Target, an HMA domain-containing protein from carrot (Daucus carota subsp. sativus): MLALYFNFVFTVLISSDSAQKIELKVNMKCQKCRTEVLKAVTKVPGVDHVSANVENEVVTIIGDVDPVLVTSKVRKAGKRAEIIGVGPARREN

Starting binder, a nanobody (VHH) of 122 residues: QVQLQESGGGLVQAGDSLRLSCTTSGSSFSLKTMGWFRQAPGEEREFGASIYRSGYPNYADSVKGRFTISRDNAKNTVYLQMNSLKAEDTAVYYCAARRYSFLLRESDVDYWGQGTQVTVSS

Folding the sequences together gives this model.
Amino acid sequence: MLALYFNFVFTVLISSDSAQKIELKVNMKCQKCRTEVLKAVTKVPGVDHVSANVENEVVTIIGDVDPVLVTSKVRKAGKRAEIIGVGPARREN
Amino acid sequence: QVQLQESGGGLVQAGDSLRLSCTTSGSSFSLKTMGWFRQAPGEEREFGASIYRSGYPNYADSVKGRFTISRDNAKNTVYLQMNSLKAEDTAVYYCAARRYSFLLRESDVDYWGQGTQVTVSS
Repeated sequence: MLALYFNFVFTVLISSDSAQKIELKVNMKCQKCRTEVLKAVTKVPGVDHVSANVENEVVTIIGDVDPVLVTSKVRKAGKRAEIIGVGPARREN
Repeated sequence: QVQLQESGGGLVQAGDSLRLSCTTSGSSFSLKTMGWFRQAPGEEREFGASIYRSGYPNYADSVKGRFTISRDNAKNTVYLQMNSLKAEDTAVYYCAARRYSFLLRESDVDYWGQGTQVTVSS
């Protein structure tokens, strides 16, 4: 009983069937650039989670967000940005 | 009440082109993702293509390069241009829409059209 309940809750939390992940390649080589990108992305309505990895220059966005709209916000902040992929997201605790 | 109305289906020969349209009645500004599924006889309905309100498209591998999805938000219409049609493209094509800017998965579709038949003969 308890294990089934726990598995159900865990499944609901990590398998939202509406979640999507947008990955952008963004020219950001420094922490100031990373901060500017994160600031631009977090202003977009519908963003649930954003992370940016300076080493591989990838920004990951999860949320109810049009991929072109979030990319445009990054470009408006003065960065080159290209959509690498749009696919399902799996959210972990 | 939101309704989707497909048009443009019919009988064509292999190698021909065909353009499907799907027009939305009701509040279309809330339909952020629209697209097309298809169902061949005896098969499960499968994803074909989708498009965000911004015009960013997604395609199934089986149609990539041959089909082009587009939308005209002012006319509340989504289009599927189908080129180089093959017999295996024979199916009922369903317009689909959802209210969110998420991937268009069959289980998440908010509104379906009634379908339009496309038949491709040799």

The site on the target comprised the stretch from Ser16 to Gln20, the segment from Gly63 to Val68, and the strand residues Ile83, Val86, Gly87 and Pro88. It combined an acidic loop, carrying Asp64 and Asp66, with nonpolar surface at the helical Pro67 and Val68 and along the strand. Residues are numbered sequentially along each chain, not by an antibody scheme. All structures and binding outcomes here were computed, and none was tested by experiment.

The starting nanobody used two loops. In CDR2, Tyr52 hydrogen-bonded to the target's Gln20, Ser54 hydrogen-bonded to Asp66, and Tyr56 lay against Val68, Ile83 and Val86. In CDR3, Tyr100, Ser101 and Phe102 gathered around the target's Asp64, Leu103 rested on Gln20, Gly87 and Pro88, and Arg98 and Arg105 hydrogen-bonded to Ser18 and the Asp17 backbone, respectively. Each variant was compared with the current lead, initially this design.

D108T, in CDR3, improved predicted binding by a large margin. The binder's Asp108 had only grazed the target's Asp17 and Ser18, and the threonine merely grazed Asp17. The pose shifted, however: Ser101 and the backbone of Phe102 gained hydrogen bonds to the target's Asp64, and Phe102 came to rest against Val65. Removing a negative charge near Asp17 may have helped, but the gain seems more likely to have come from the repositioning than from any contact of the threonine. This variant became the current lead.

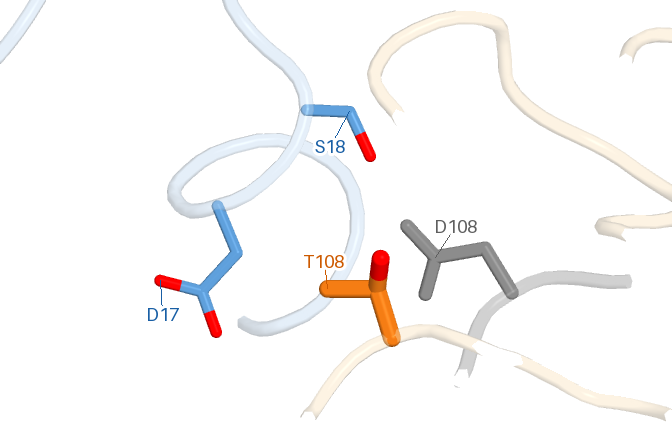
D108T beside the target's Asp17 and Ser18, with the old side chain in gray, the new one in orange and target residues in blue. These views use one predicted model apiece and draw its polar contacts as dashes; some don't hold up in repeat predictions, and the text doesn't count them.

The CDR2 combination Y52D, S54N and Y56E was strongly disfavored by the calculation. In the current lead, Tyr52 and Ser54 hydrogen-bonded to the target's Gln20 and Asp66, while Tyr56 covered Pro67, Val68, Ile83 and Val86. The variant could not be docked reliably. Trading aromatic rings for carboxylates, on a nonpolar patch close to Asp66, was a plausible cause, though the three effects could not be separated.

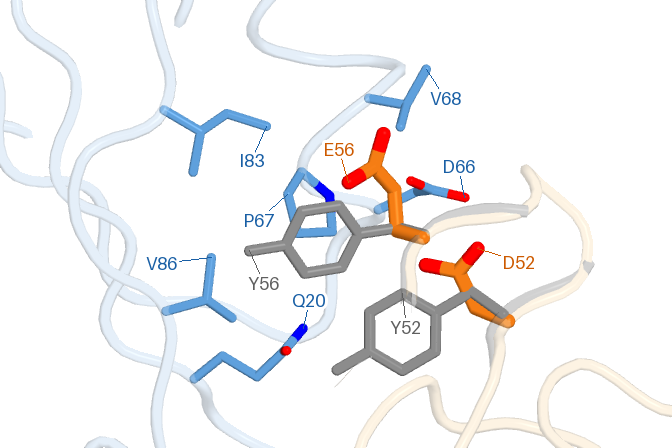
Y56E and Y52D laid onto the earlier design's pose, with the target's Gln20, Asp66, Pro67, Val68, Ile83 and Val86.

Y56L, F102N and R105Y together gave a large predicted loss. The binder gave up the Tyr56 ring on the nonpolar patch, the Phe102 ring against the target's Asp64, Val65 and Asp66, and the arginine that in this pose hydrogen-bonded to the backbone of the target's Arg90. No dependable model of the complex emerged. Lost aromatic packing in both loops may have been responsible, but no one mutation could be blamed.

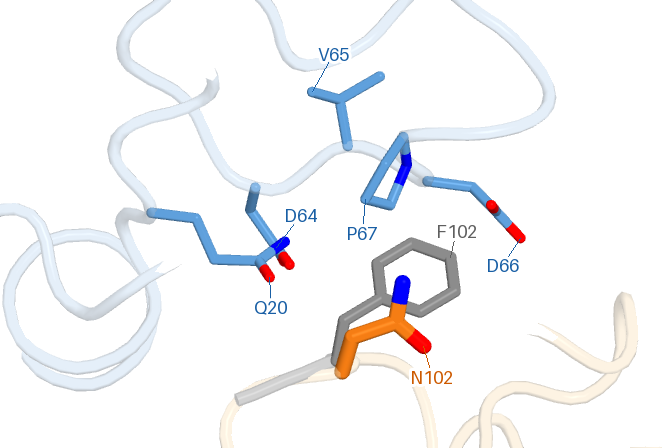
F102N laid onto the earlier design's pose, near the target's Gln20, Asp64, Val65, Asp66 and Pro67.

With S54G, N58D and R98D, the nanobody was expected to be a much weaker binder. Ser54 and Arg98 had hydrogen-bonded to the target's Asp66 and Ser18, whereas Asn58 only brushed Val86. The variant's placement on the target was uncertain. It lacked the serine hydroxyl and the arginine's donor groups and brought extra negative charge toward an acidic site, any of which could have contributed.

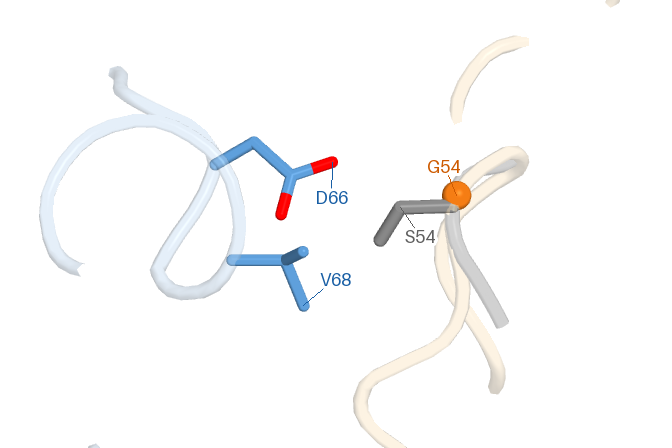
S54G laid onto the earlier design's pose, beside the target's Asp66 and Val68.

Y56F left predicted binding essentially unchanged. Phenylalanine lay against the target's Pro67, Val68, Ile83 and Val86 just as tyrosine had, suggesting that the ring did the work and the hydroxyl was dispensable. The current lead kept Tyr56.

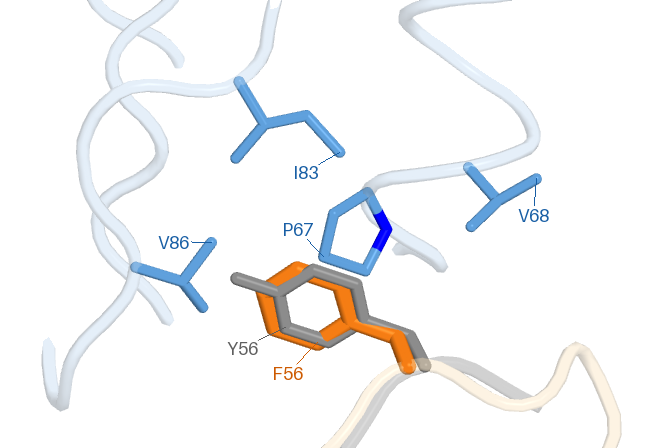
Y56F against the target's Pro67, Val68, Ile83 and Val86.

L103I was predicted to destabilize the complex substantially. The binder's Leu103 had rested on the target's Ser18 and Pro88. Isoleucine sat against Ser18, Ala19 and Gln20 and no longer reached Pro88, while Tyr52 lost its packing against Gln20. Because the two side chains are similar in size and hydrophobicity, shape was the likely difference: isoleucine branches closer to the backbone.

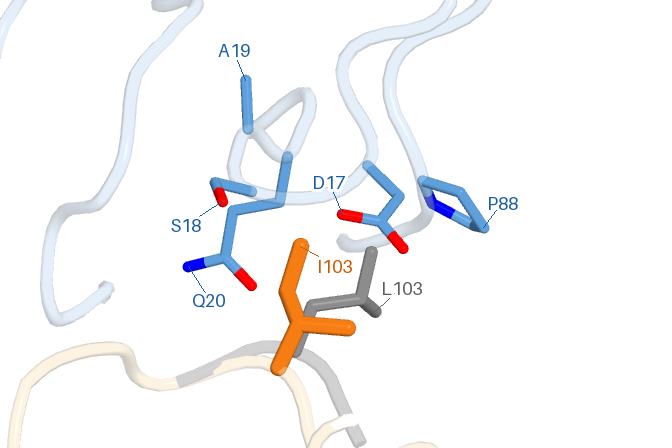
L103I with the target's Asp17, Ser18, Ala19, Gln20 and Pro88.

Y100R, S107G and T108D, all in CDR3, together yielded a predicted gain. Where Tyr100 had only skimmed the target's Asp64, arginine lay against it and formed a salt bridge. Position 107 had no stable target contact as either serine or glycine, and the restored Asp108 leaned on Ser18. Elsewhere, the Ser54 backbone gained a hydrogen bond to the target's Asp66, and the Ser101 backbone bonded to Gln20 and Asp64. These replaced the earlier Asp64 bonds from Ser101 and Phe102, and Tyr56 moved off Pro67.

The salt bridge was an attractive explanation, although the three mutations arrived together. The result also showed that aspartate at 108 was acceptable in this setting. All three were carried forward in the new current lead.

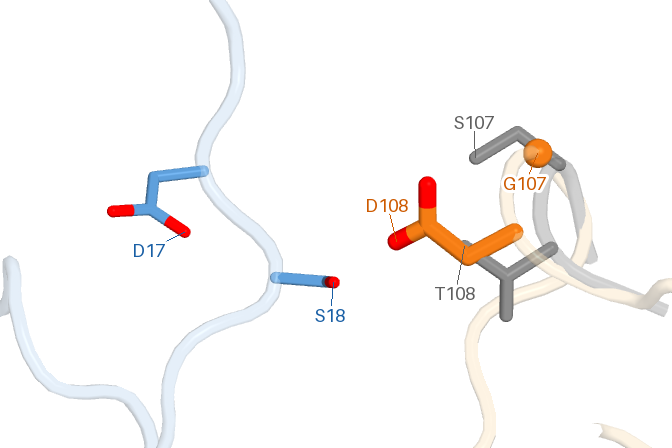
T108D and S107G near the target's Asp17 and Ser18.

Predicted binding was sharply reduced by R99K, S101N and E106V. Neither Arg99 nor Glu106 had held a lasting contact with the target, but Ser101 sat against Val65 with its backbone bonded to Gln20 and Asp64. The calculation found no trustworthy binding mode. Ser101 was the obvious suspect, although the other two residues could have supported the loop's shape.

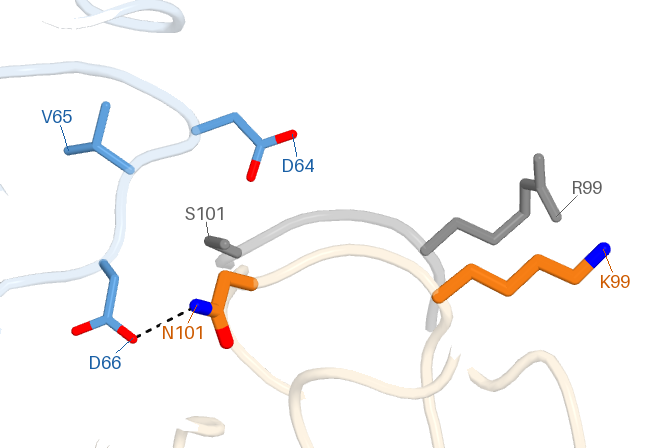
S101N and R99K, with the target's Asp64, Val65 and Asp66.

S101N alone also produced a large predicted loss. Again the complex could not be modelled with confidence, so this mutation was enough to account for the preceding result, while R99K and E106V remained unjudged. Asparagine retains the backbone groups that bonded to the target's Gln20 and Asp64, but its larger side chain probably could not fit beside Val65 without displacing them.

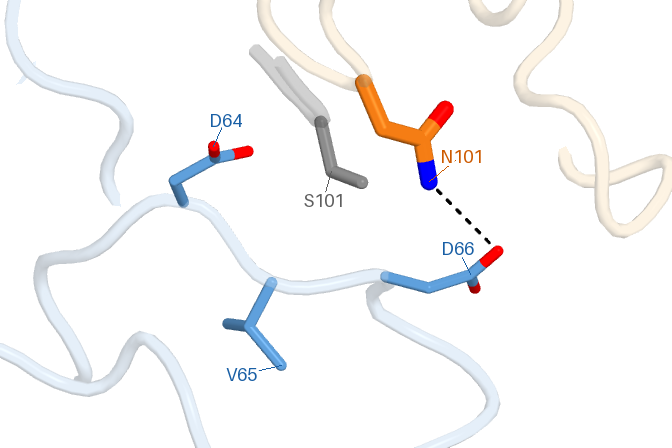
S101N beside the target's Asp64, Val65 and Asp66.

The calculation heavily disfavored Y56I. Tyr56 had spanned the target's Val68, Ile83 and Val86, and with isoleucine there the binder had no well-defined position. Since phenylalanine had been tolerated in the earlier lead, the patch appeared to need a broad, flat ring, and hydrophobicity alone seemed insufficient.

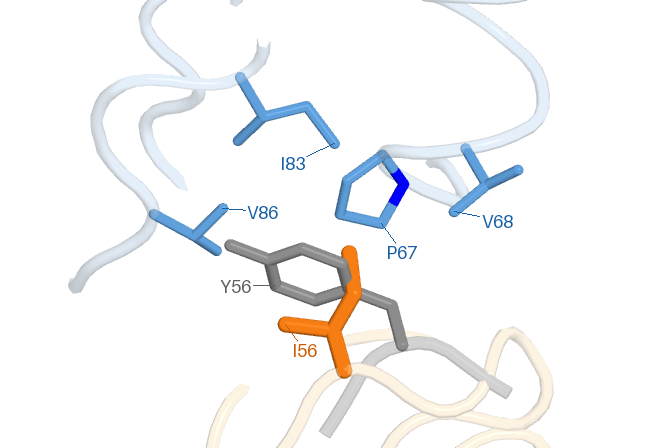
Y56I with the target's Pro67, Val68, Ile83 and Val86.

Y52S was expected to make a far weaker binder. The tyrosine had lain along the target's Gln20, Asp66 and Pro67 while hydrogen-bonding to Gln20, and the variant gave no reliable complex. Serine also has a hydroxyl, but it was presumably too short to reach the same partner or fill the space left by the ring.

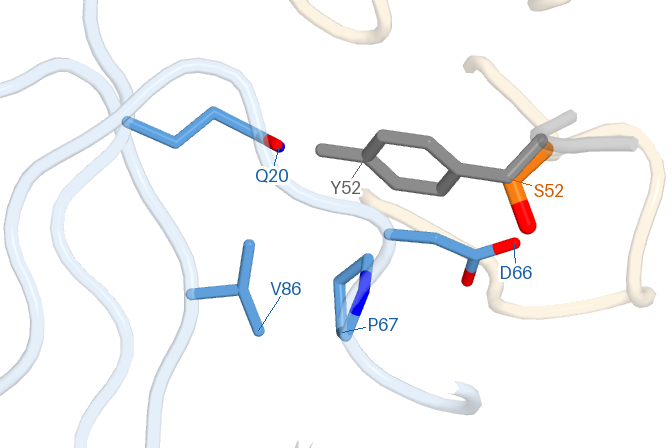
Y52S near the target's Gln20, Asp66, Pro67 and Val86.

For L103E, the predicted loss was large. In the current lead, Leu103 was seated on the target's Gln20, Gly87 and Pro88; with glutamate, the docking became uncertain. Burying a carboxylate there would probably cost its hydration without providing a positive partner in return.

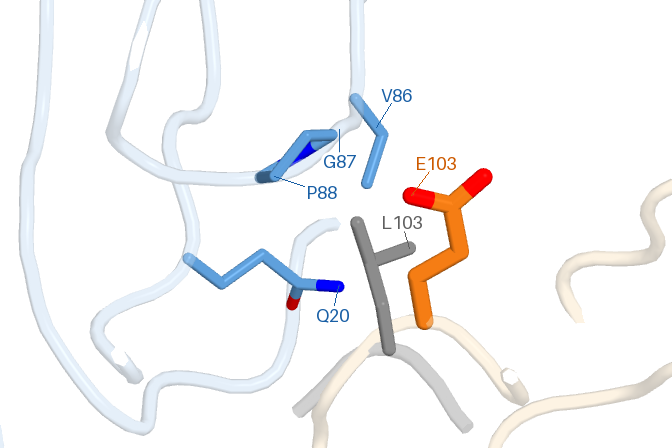
L103E with the target's Gln20, Val86, Gly87 and Pro88.

Y52W greatly reduced predicted binding. No credible arrangement replaced the tyrosine's contacts with the target's Gln20, Asp66 and Pro67. Tryptophan is aromatic and can donate a hydrogen bond, but it is wider and holds its donor in a different place. Together with Y52S, this suggested a close fit to tyrosine's dimensions.

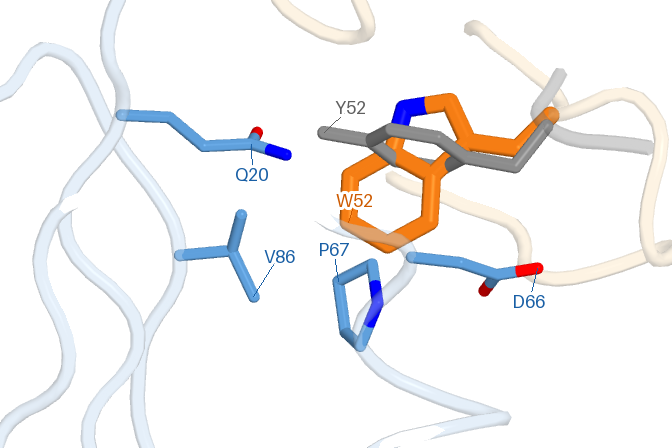
Y52W near the target's Gln20, Asp66, Pro67 and Val86.

R100N was predicted to destabilize the complex. The salt bridge to the target's Asp64 disappeared, and asparagine made only glancing contact there. The surrounding contacts reverted to the pattern seen before Arg100 was introduced: the backbone bonds gained by Ser54 and Ser101 were lost, the earlier Asp64 bonds from Ser101 and Phe102 returned, and Tyr56 regained Pro67. This single change supported a real contribution from the long, positive side chain, which seemed both to pair with Asp64 and to influence how the loops settled.

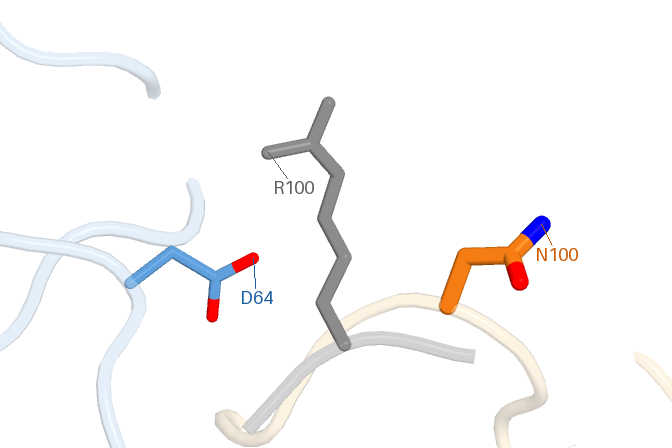
R100N beside the target's Asp64.

L103N was strongly disfavored in the calculation. Leucine's packing on the target's Gln20, Gly87 and Pro88 gave way to faint contacts with Gln20, Val86 and Gly87. The binder's Lys32 gained a salt bridge to Asp64, but that did not compensate. Asparagine branches much as leucine does, so nonpolar character appeared to matter here along with shape.

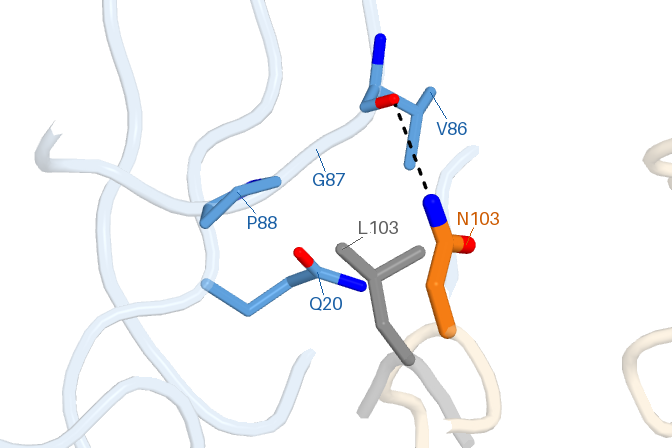
L103N with the target's Gln20, Val86, Gly87 and Pro88.

Combining Y52F, L103F and R105S lowered predicted binding markedly. Phe52 lay against the target's Pro67 and Val86 without tyrosine's hydrogen bond to Gln20, and Phe103 kept Gly87 and Pro88 but also lost Gln20. Arg105 had only brushed Ser16, Asp17 and Ser18, and serine made no lasting contact. The binder's Lys32 again paired with Asp64, and Tyr56 gained Pro67. The weakened hold on Gln20 was a plausible cause, though none of these mutations was tested alone.

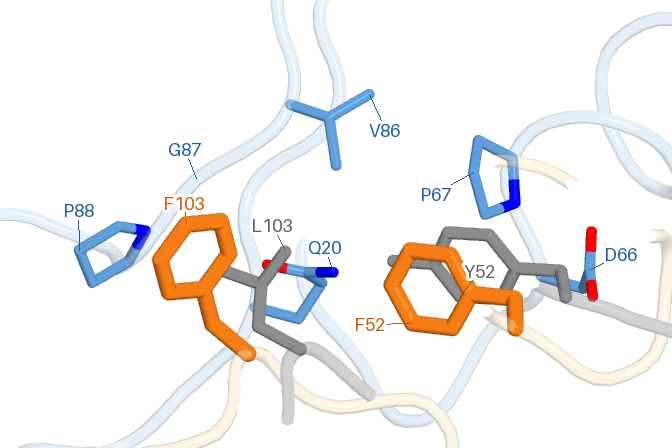
L103F and Y52F with the target's Gln20, Asp66, Pro67, Val86, Gly87 and Pro88.

The best design overall was the variant made with Y100R, S107G and T108D. Because position 108 had returned to aspartate, it differed from the start only by Y100R and S107G. Its predicted binding was much improved over the starting nanobody, and its modelled interface was of moderate confidence.

Final sequence: QVQLQESGGGLVQAGDSLRLSCTTSGSSFSLKTMGWFRQAPGEEREFGASIYRSGYPNYADSVKGRFTISRDNAKNTVYLQMNSLKAEDTAVYYCAARRRSFLLREGDVDYWGQGTQVTVSS

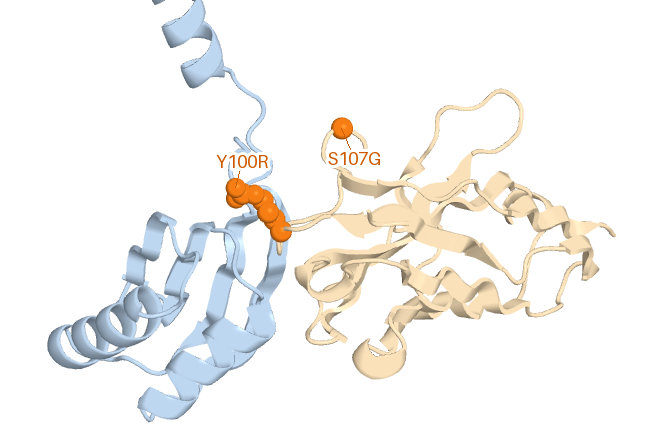
The whole final complex, with the target in pale blue, the binder in pale orange and the side chains that differ from the start as orange spheres.

For this target, the predictions favored a binder that met the acidic loop with a positive charge and hydrogen-bond donors while covering the neighboring nonpolar surface with closely fitting side chains. In CDR2, that meant tyrosine at 52 against the target's Gln20, Asp66 and Pro67, and tyrosine or phenylalanine at 56 over Val68, Ile83 and Val86. In CDR3, it meant arginine at 100 paired with Asp64, a small serine at 101 with its backbone bonded to Gln20 and Asp64, and leucine at 103 on Gln20, Gly87 and Pro88. The binder's Ser54, Arg98 and Phe102 also held contacts worth preserving, although each was changed only alongside other residues, and the preferences at 107 and 108 remained unsettled.

The calculations argued against shrinking or enlarging residue 52, replacing the ring at 56 with an aliphatic side chain, putting a neutral asparagine at 100 or adding bulk at 101. At 103 they disfavored polar and charged residues, and even the isomer isoleucine.